Student: The target is an ester cyclase from an Ignavibacteria bacterium. Its site combines helices and loops, with broad nonpolar patches beside acidic residues.

Target sequence: MKAGKVVEEFLTAIENNNFTKADNFLSKDFKAVGLGPDPLNSDEFLGAHLALNKGLPDFRFNFKITEDRADRVYLKVKITGTHKNTIPSPAPGIKAIPATNKSVVMPEEPVEITVKDNKITKLKLVHVDGGGLMGLMKQLGVELPAEVTH

Starting minibinder, 70 residues: DDDDDDEDKKIKRRLKAFLRKLIRHFRKMKREKKNPKKAEIFINILEEVIKVGDKDGMYFAVFYFFFKFF

Predicted structure:
Amino acid sequence: MKAGKVVEEFLTAIENNNFTKADNFLSKDFKAVGLGPDPLNSDEFLGAHLALNKGLPDFRFNFKITEDRADRVYLKVKITGTHKNTIPSPAPGIKAIPATNKSVVMPEEPVEITVKDNKITKLKLVHVDGGGLMGLMKQLGVELPAEVTH
Amino acid sequence: DDDDDDEDKKIKRRLKAFLRKLIRHFRKMKREKKNPKKAEIFINILEEVIKVGDKDGMYFAVFYFFFKFF
């Protein structure tokens, strides 16, 4: 399978909430870098996307592959979604995050994905201002509950 | 039917993995004295969410705490 096809099926699996299929495209030593301050392994990366898809059921990468080499895929993503789902309360006394119906339109973000033996071994998000998972959450305007019992 | 919930276990594993990554980040903030009192509060909340093990609580914590790490 060509590297670009592996990347395409991986990203589409996440968009379709098929995290078992998405995980099958990842190597055991998979690292995602550039999303936050530290690299994420496969469980950490997929855990973040599980929560994003829960709140934004129409989440899309809108990816465009720009170069497909033997072991390296270069692409751009432009993440979009709408905060249509209430994020349920984690505990008594903490309010759910009600659906805001706010649209997220992230800036276009370059991504580099390394593929070996039909497995993704590394995903690098190239930093842009307002990008990454932090940029997405800022657009949603998510706030902590007003009270923090000391 | 409720004897074989492998998909549920995978969801919980992945959510916990990210929550533990968050805890590590806040522990680093504490060591570096970057708002250490607030970092301690967040660590305690996240540890309790993991201990309870409820999916809804873990979804909330992952979604909510992304915003607080910039």

How should I read the results?

Tutor: The structures and outcomes are computed rather than measured, so every effect on binding is a prediction. Each candidate is compared with the incumbent, the best design so far.

Student: What happens with K10→N/F18→K/R24→H/F65→I in the binder?

Tutor: It is a far poorer predicted binder, with no reliable placement on the target. Originally, F18 rests against the target's L40, E44 and A48, and R24 forms a salt bridge with E44, while K10 and F65 make little contact. Putting a charge in F18's packed position plausibly hurts, but no replacement is isolated.

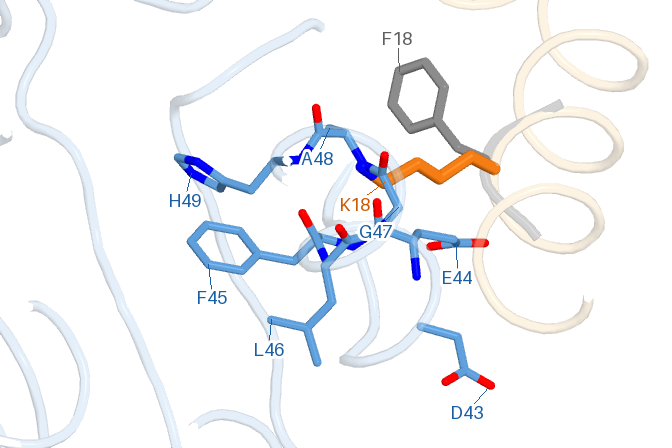
F18→K on the incumbent's pose near target E44 and A48, with the old side chain gray, the new one orange and target residues blue. These views use one predicted model apiece and draw its polar contacts as dashes; the text goes by what most predictions agree on, which may be fewer bonds.

Student: What about V62→P?

Tutor: It is predicted to destabilize the complex greatly. V62, in the binder's third helix, touches target A51, and the candidate has no dependable pose. Proline lacks a backbone amide hydrogen and probably disrupts that helix.

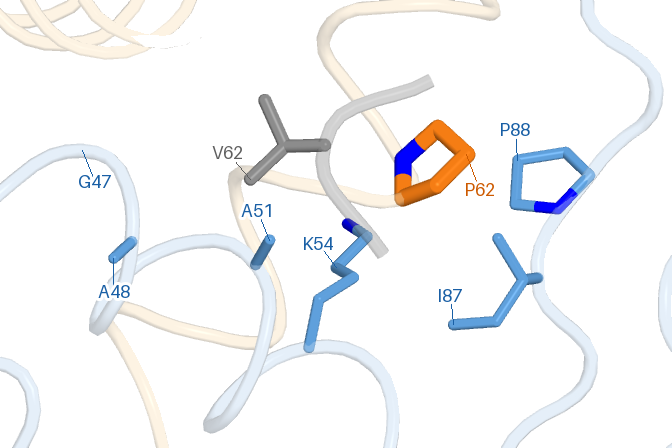
V62→P on the incumbent's pose, near target A48, A51 and K54.

Student: And F60→A, in the same helix?

Tutor: This is a better predicted binder and becomes the incumbent. F60 contacts a target loop at I87, P90, I94, A96 and I97, whereas alanine sits against P88 and P90. The binder's Y64 now reaches P90 and I94, and its I45 reaches I94. A smaller side chain may let these neighbors settle against the loop.

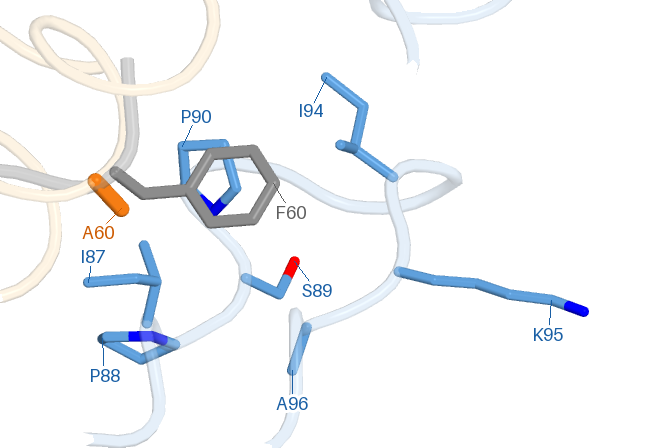
F60→A beside target I87, P88, P90 and I94.

Student: How does K68→E fare?

Tutor: Predicted binding is about the same, so the incumbent stays. Late in the third helix, lysine leans on target L144, which glutamate only grazes. Neither forms a salt bridge, which may be why charge reversal is tolerated.

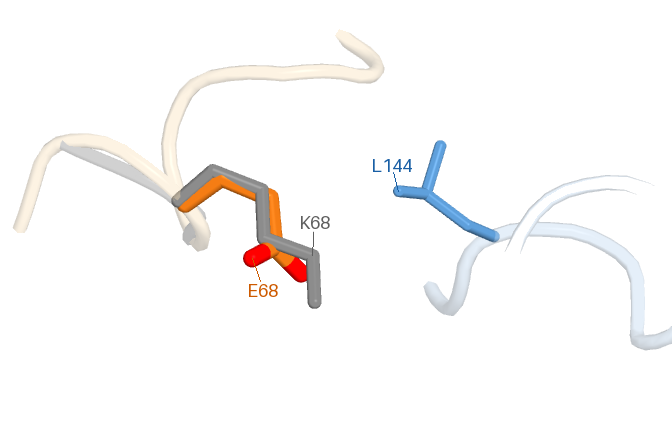
K68→E beside target L144.

Student: What does F70→M do at the binder's tip?

Tutor: It leaves predicted stability essentially unchanged and is not kept. Both side chains contact the target's L35, G36, L133 and M134, so methionine seems an adequate nonpolar substitute for the ring.

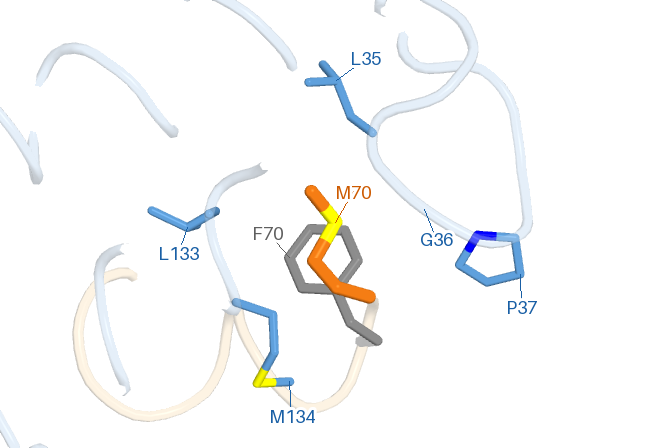
F70→M near target L35, G36, L133 and M134.

Student: And E7→Y/R13→H/F18→R/Y64→L?

Tutor: That candidate is a much poorer predicted binder, with no credible pose. In the incumbent, E7 hydrogen-bonds to target T20, R13 pairs with target D23 and D43, and F18 covers target L40, E44 and A48. Y64 lies along the target loop, hydrogen-bonding to the backbone of K95. With all these changed together, the blame cannot be divided.

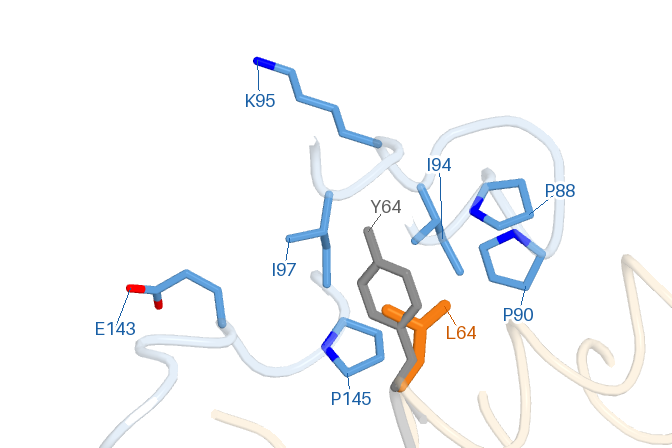
Y64→L on the incumbent's pose, near target P90, I94, K95 and I97.

Student: What comes of F66→W?

Tutor: Predicted binding hardly moves, and phenylalanine stays. From the third helix, both rings touch target A48 and L52, with tryptophan trading M137 for L133. This nonpolar patch appears to accept different shapes.

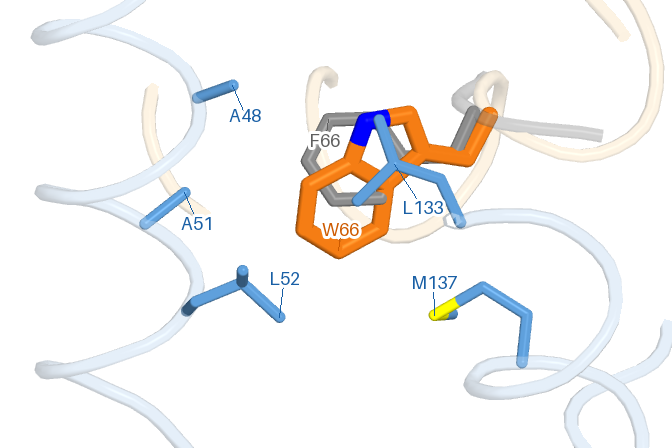
F66→W among target A48, L52, L133 and M137.

Student: And I11→T, in the first helix?

Tutor: It is predicted to be roughly neutral and is not adopted. Isoleucine rests on target L50 while threonine only brushes it, suggesting that this contact contributes little.

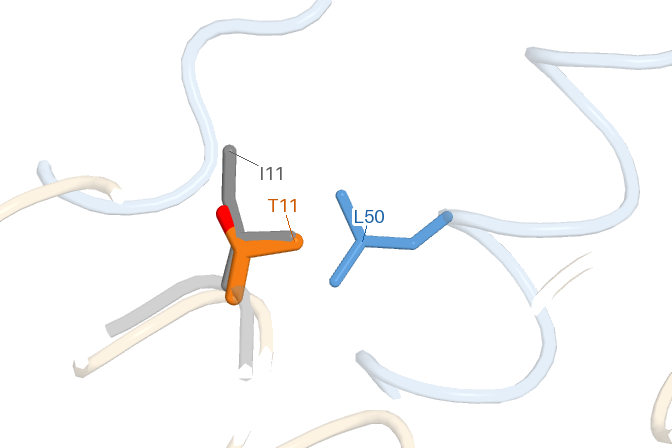
I11→T beside target L50.

Student: How about R14→L/F42→E/V62→I/F65→L?

Tutor: The candidate is a comparable predicted binder, so the incumbent holds. L14 loses arginine's salt bridges to target D23 and D43 but still lies against D43, L46 and L50. I62 keeps valine's contact with target A51, and binder positions 42 and 65 have no persistent partner before or after. The retained packing may suffice, though opposing effects could also cancel.

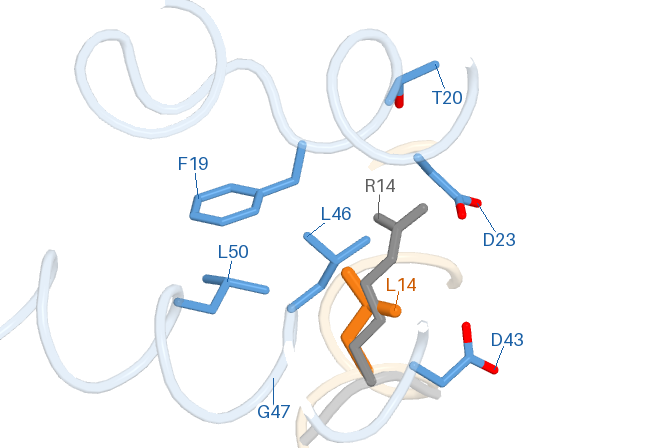
R14→L near target D23, D43, L46 and L50.

Student: What about F70→K?

Tutor: It is predicted to stabilize the complex, and joins A60 in the incumbent. Lysine keeps only target M134, giving up L35, G36 and L133. Meanwhile, binder F66 gains target L133 and binder F67 gains target K138. The helix end may repack favorably, but the contacts do not clearly explain the gain.

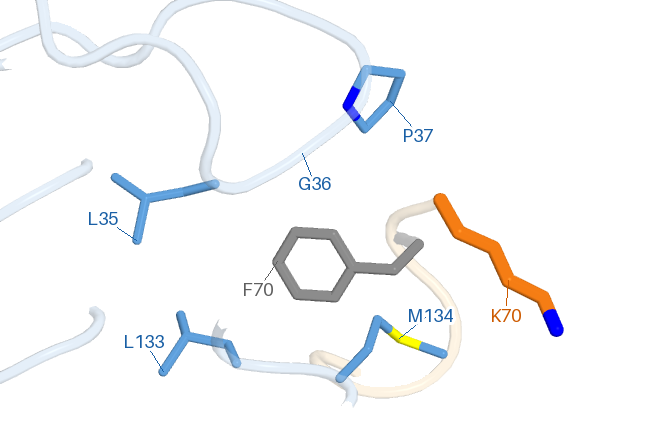
F70→K near target L35, G36, L133 and M134.

Student: And K38→L, in the second helix?

Tutor: This gives a poorer predicted binder and is dropped. Lysine contacts target T149, whereas leucine scarcely reaches V148. A long, polar side chain may suit this edge better, although contacts also shift elsewhere.

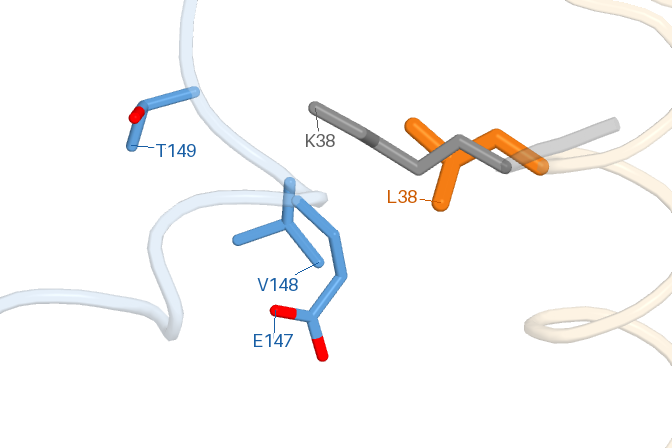
K38→L near target E147, V148 and T149.

Student: What follows from F67→H?

Tutor: It is predicted to destabilize the complex severely. F67, in the third helix, nestles against target M134, M137, K138 and E143, while histidine finds no lasting partner. Binder F69 also loses target G36, P37 and L40. The nonpolar ring probably anchors this end of the helix in a way the smaller, more polar one cannot.

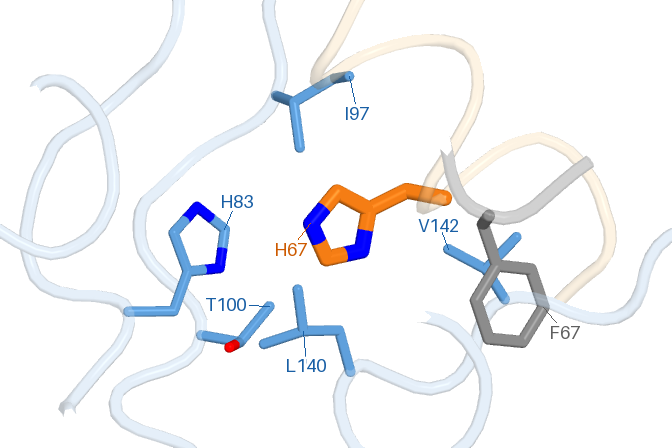
F67→H with the incumbent laid onto the candidate's pose, near target H83, I97, L140 and V142.

Student: How does R13→N/A17→Y/A60→F/A61→M do?

Tutor: It is a far poorer predicted binder and cannot be placed reliably. The replacements remove the charge that pairs R13 with target D43. They also enlarge A17, which faces target D43 and E44, and A60 and A61, near target P90. Crowding is plausible and fits the earlier result at position 60, but no single cause is established.

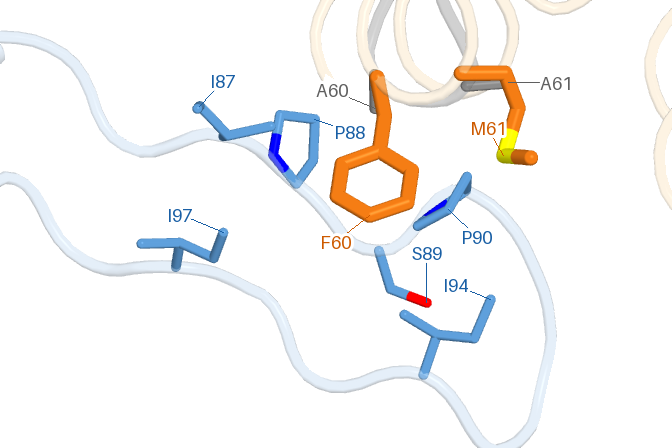
A60→F/A61→M on the incumbent's pose, near target P88, P90 and I94.

Student: And K21→N?

Tutor: The complex is predicted to be strongly destabilized. From the first helix, lysine hydrogen-bonds to the backbone of target P39 and lies along L40 and E44. Asparagine touches only E44, and its new hydrogen bond there apparently cannot make up for lysine's reach.

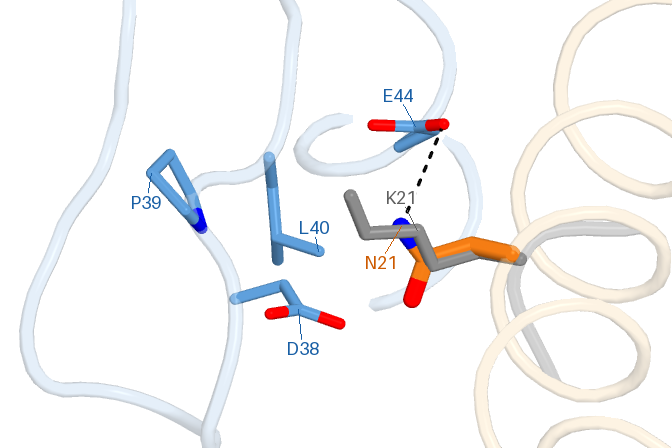
K21→N near target D38, P39, L40 and E44.

Student: What does Y59→F do?

Tutor: It makes a poorer predicted binder, so tyrosine stays. Both rings contact target A51 and K54 from the third helix, and phenylalanine adds P88. The hydroxyl seems useful, but the contacts do not show why.

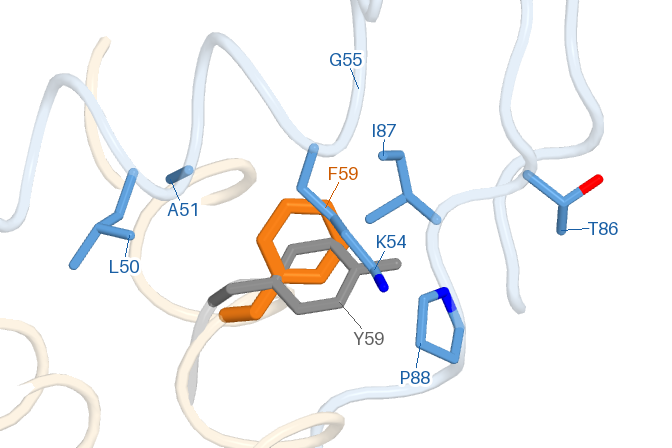
Y59→F near target A51, K54 and P88.

Student: What about K10→Y/Y59→L/A61→L/F69→L?

Tutor: Together they are predicted to destabilize the complex greatly, leaving no trustworthy pose. K10 and A61 hardly meet the target, but Y59 covers its A51 and K54, and F69 its G36, P37 and L40. Losing those rings is a plausible cause, though added bulk at the other positions could matter too.

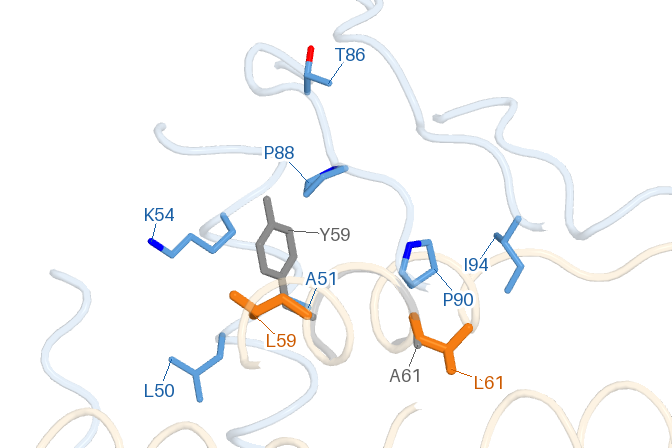
Y59→L/A61→L on the incumbent's pose, near target A51, K54 and P90.

Student: And H25→L/D56→E/F66→M/K70→M?

Tutor: This is a better predicted binder, and all its replacements enter the incumbent. L25 settles against target P37, which histidine only skims. The longer E56 makes a salt bridge to target K54 that aspartate does not. M66 keeps target A48 and exchanges L133 for L52 and M137, while M70 covers L133 as well as M134. Binder K21 also gains a salt bridge to target D38. Nonpolar fit and charge pairing may both help, but no replacement earns the credit alone.

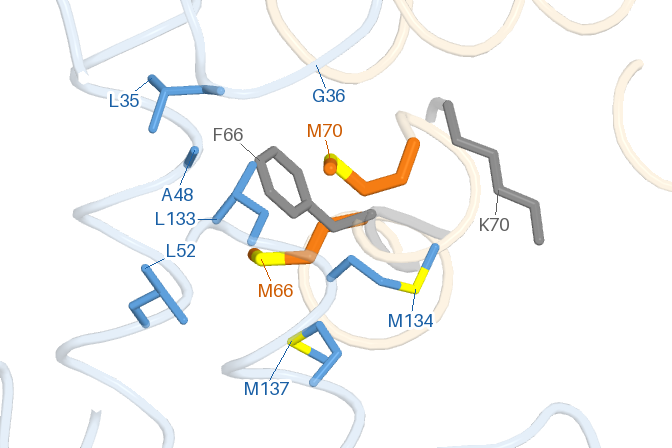
F66→M/K70→M near target A48, L52, L133, M134 and M137.

Student: What happens with A60→Q?

Tutor: It is predicted to destabilize the complex, so alanine stays. Glutamine keeps target P88 and P90 and adds I87. Like phenylalanine, it touches more of the loop yet fares worse, suggesting that a small residue fits best.

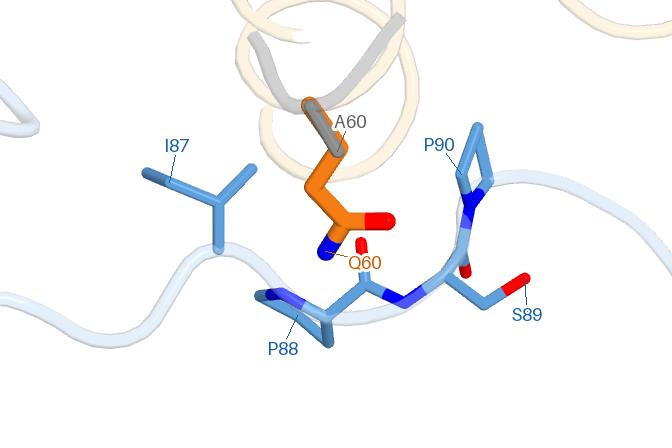
A60→Q beside target I87, P88, S89 and P90.

Student: Which design is best overall?

Tutor: The one carrying H25→L/D56→E/F60→A/F66→M/F70→M. It is a far better predicted binder than the start, with a confidently modeled interface.

Final sequence: DDDDDDEDKKIKRRLKAFLRKLIRLFRKMKREKKNPKKAEIFINILEEVIKVGDKEGMYAAVFYFMFKFM

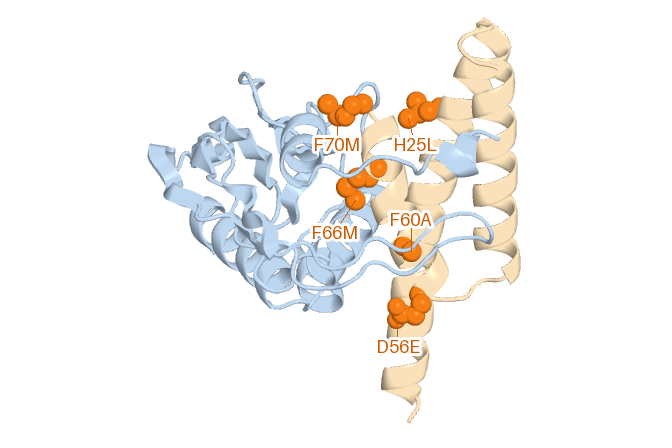
The final complex, with the target pale blue, the binder pale orange and side chains that differ from the start as orange spheres.

Student: So what does this target want from a binder?

Tutor: The predictions favor a largely nonpolar third helix. The binder's F67 lies against target M137 and L144, its Y59 beside A51 and K54, and its small A60 against P88 and P90, each supported by a single replacement. Binder F63, Y64 and F69 also pack broadly, though their contributions are not isolated. Position 66 accepts several large nonpolar side chains, and position 70 needs no ring.

On the first helix, the predictions favor a long K21 reaching target D38 and P39. Binder F18 against target L40 and A48, and R13 beside the acidic D23 and D43, look worth keeping, but only on the evidence of combined replacements. The same holds for L25 at target P37 and, on the third helix, E56 at target K54.

Binder positions 11 and 68 look tolerant. The predictions disfavor proline at 62, bulk at 60, histidine at 67, asparagine at 21, leucine at 38 and loss of the hydroxyl at 59.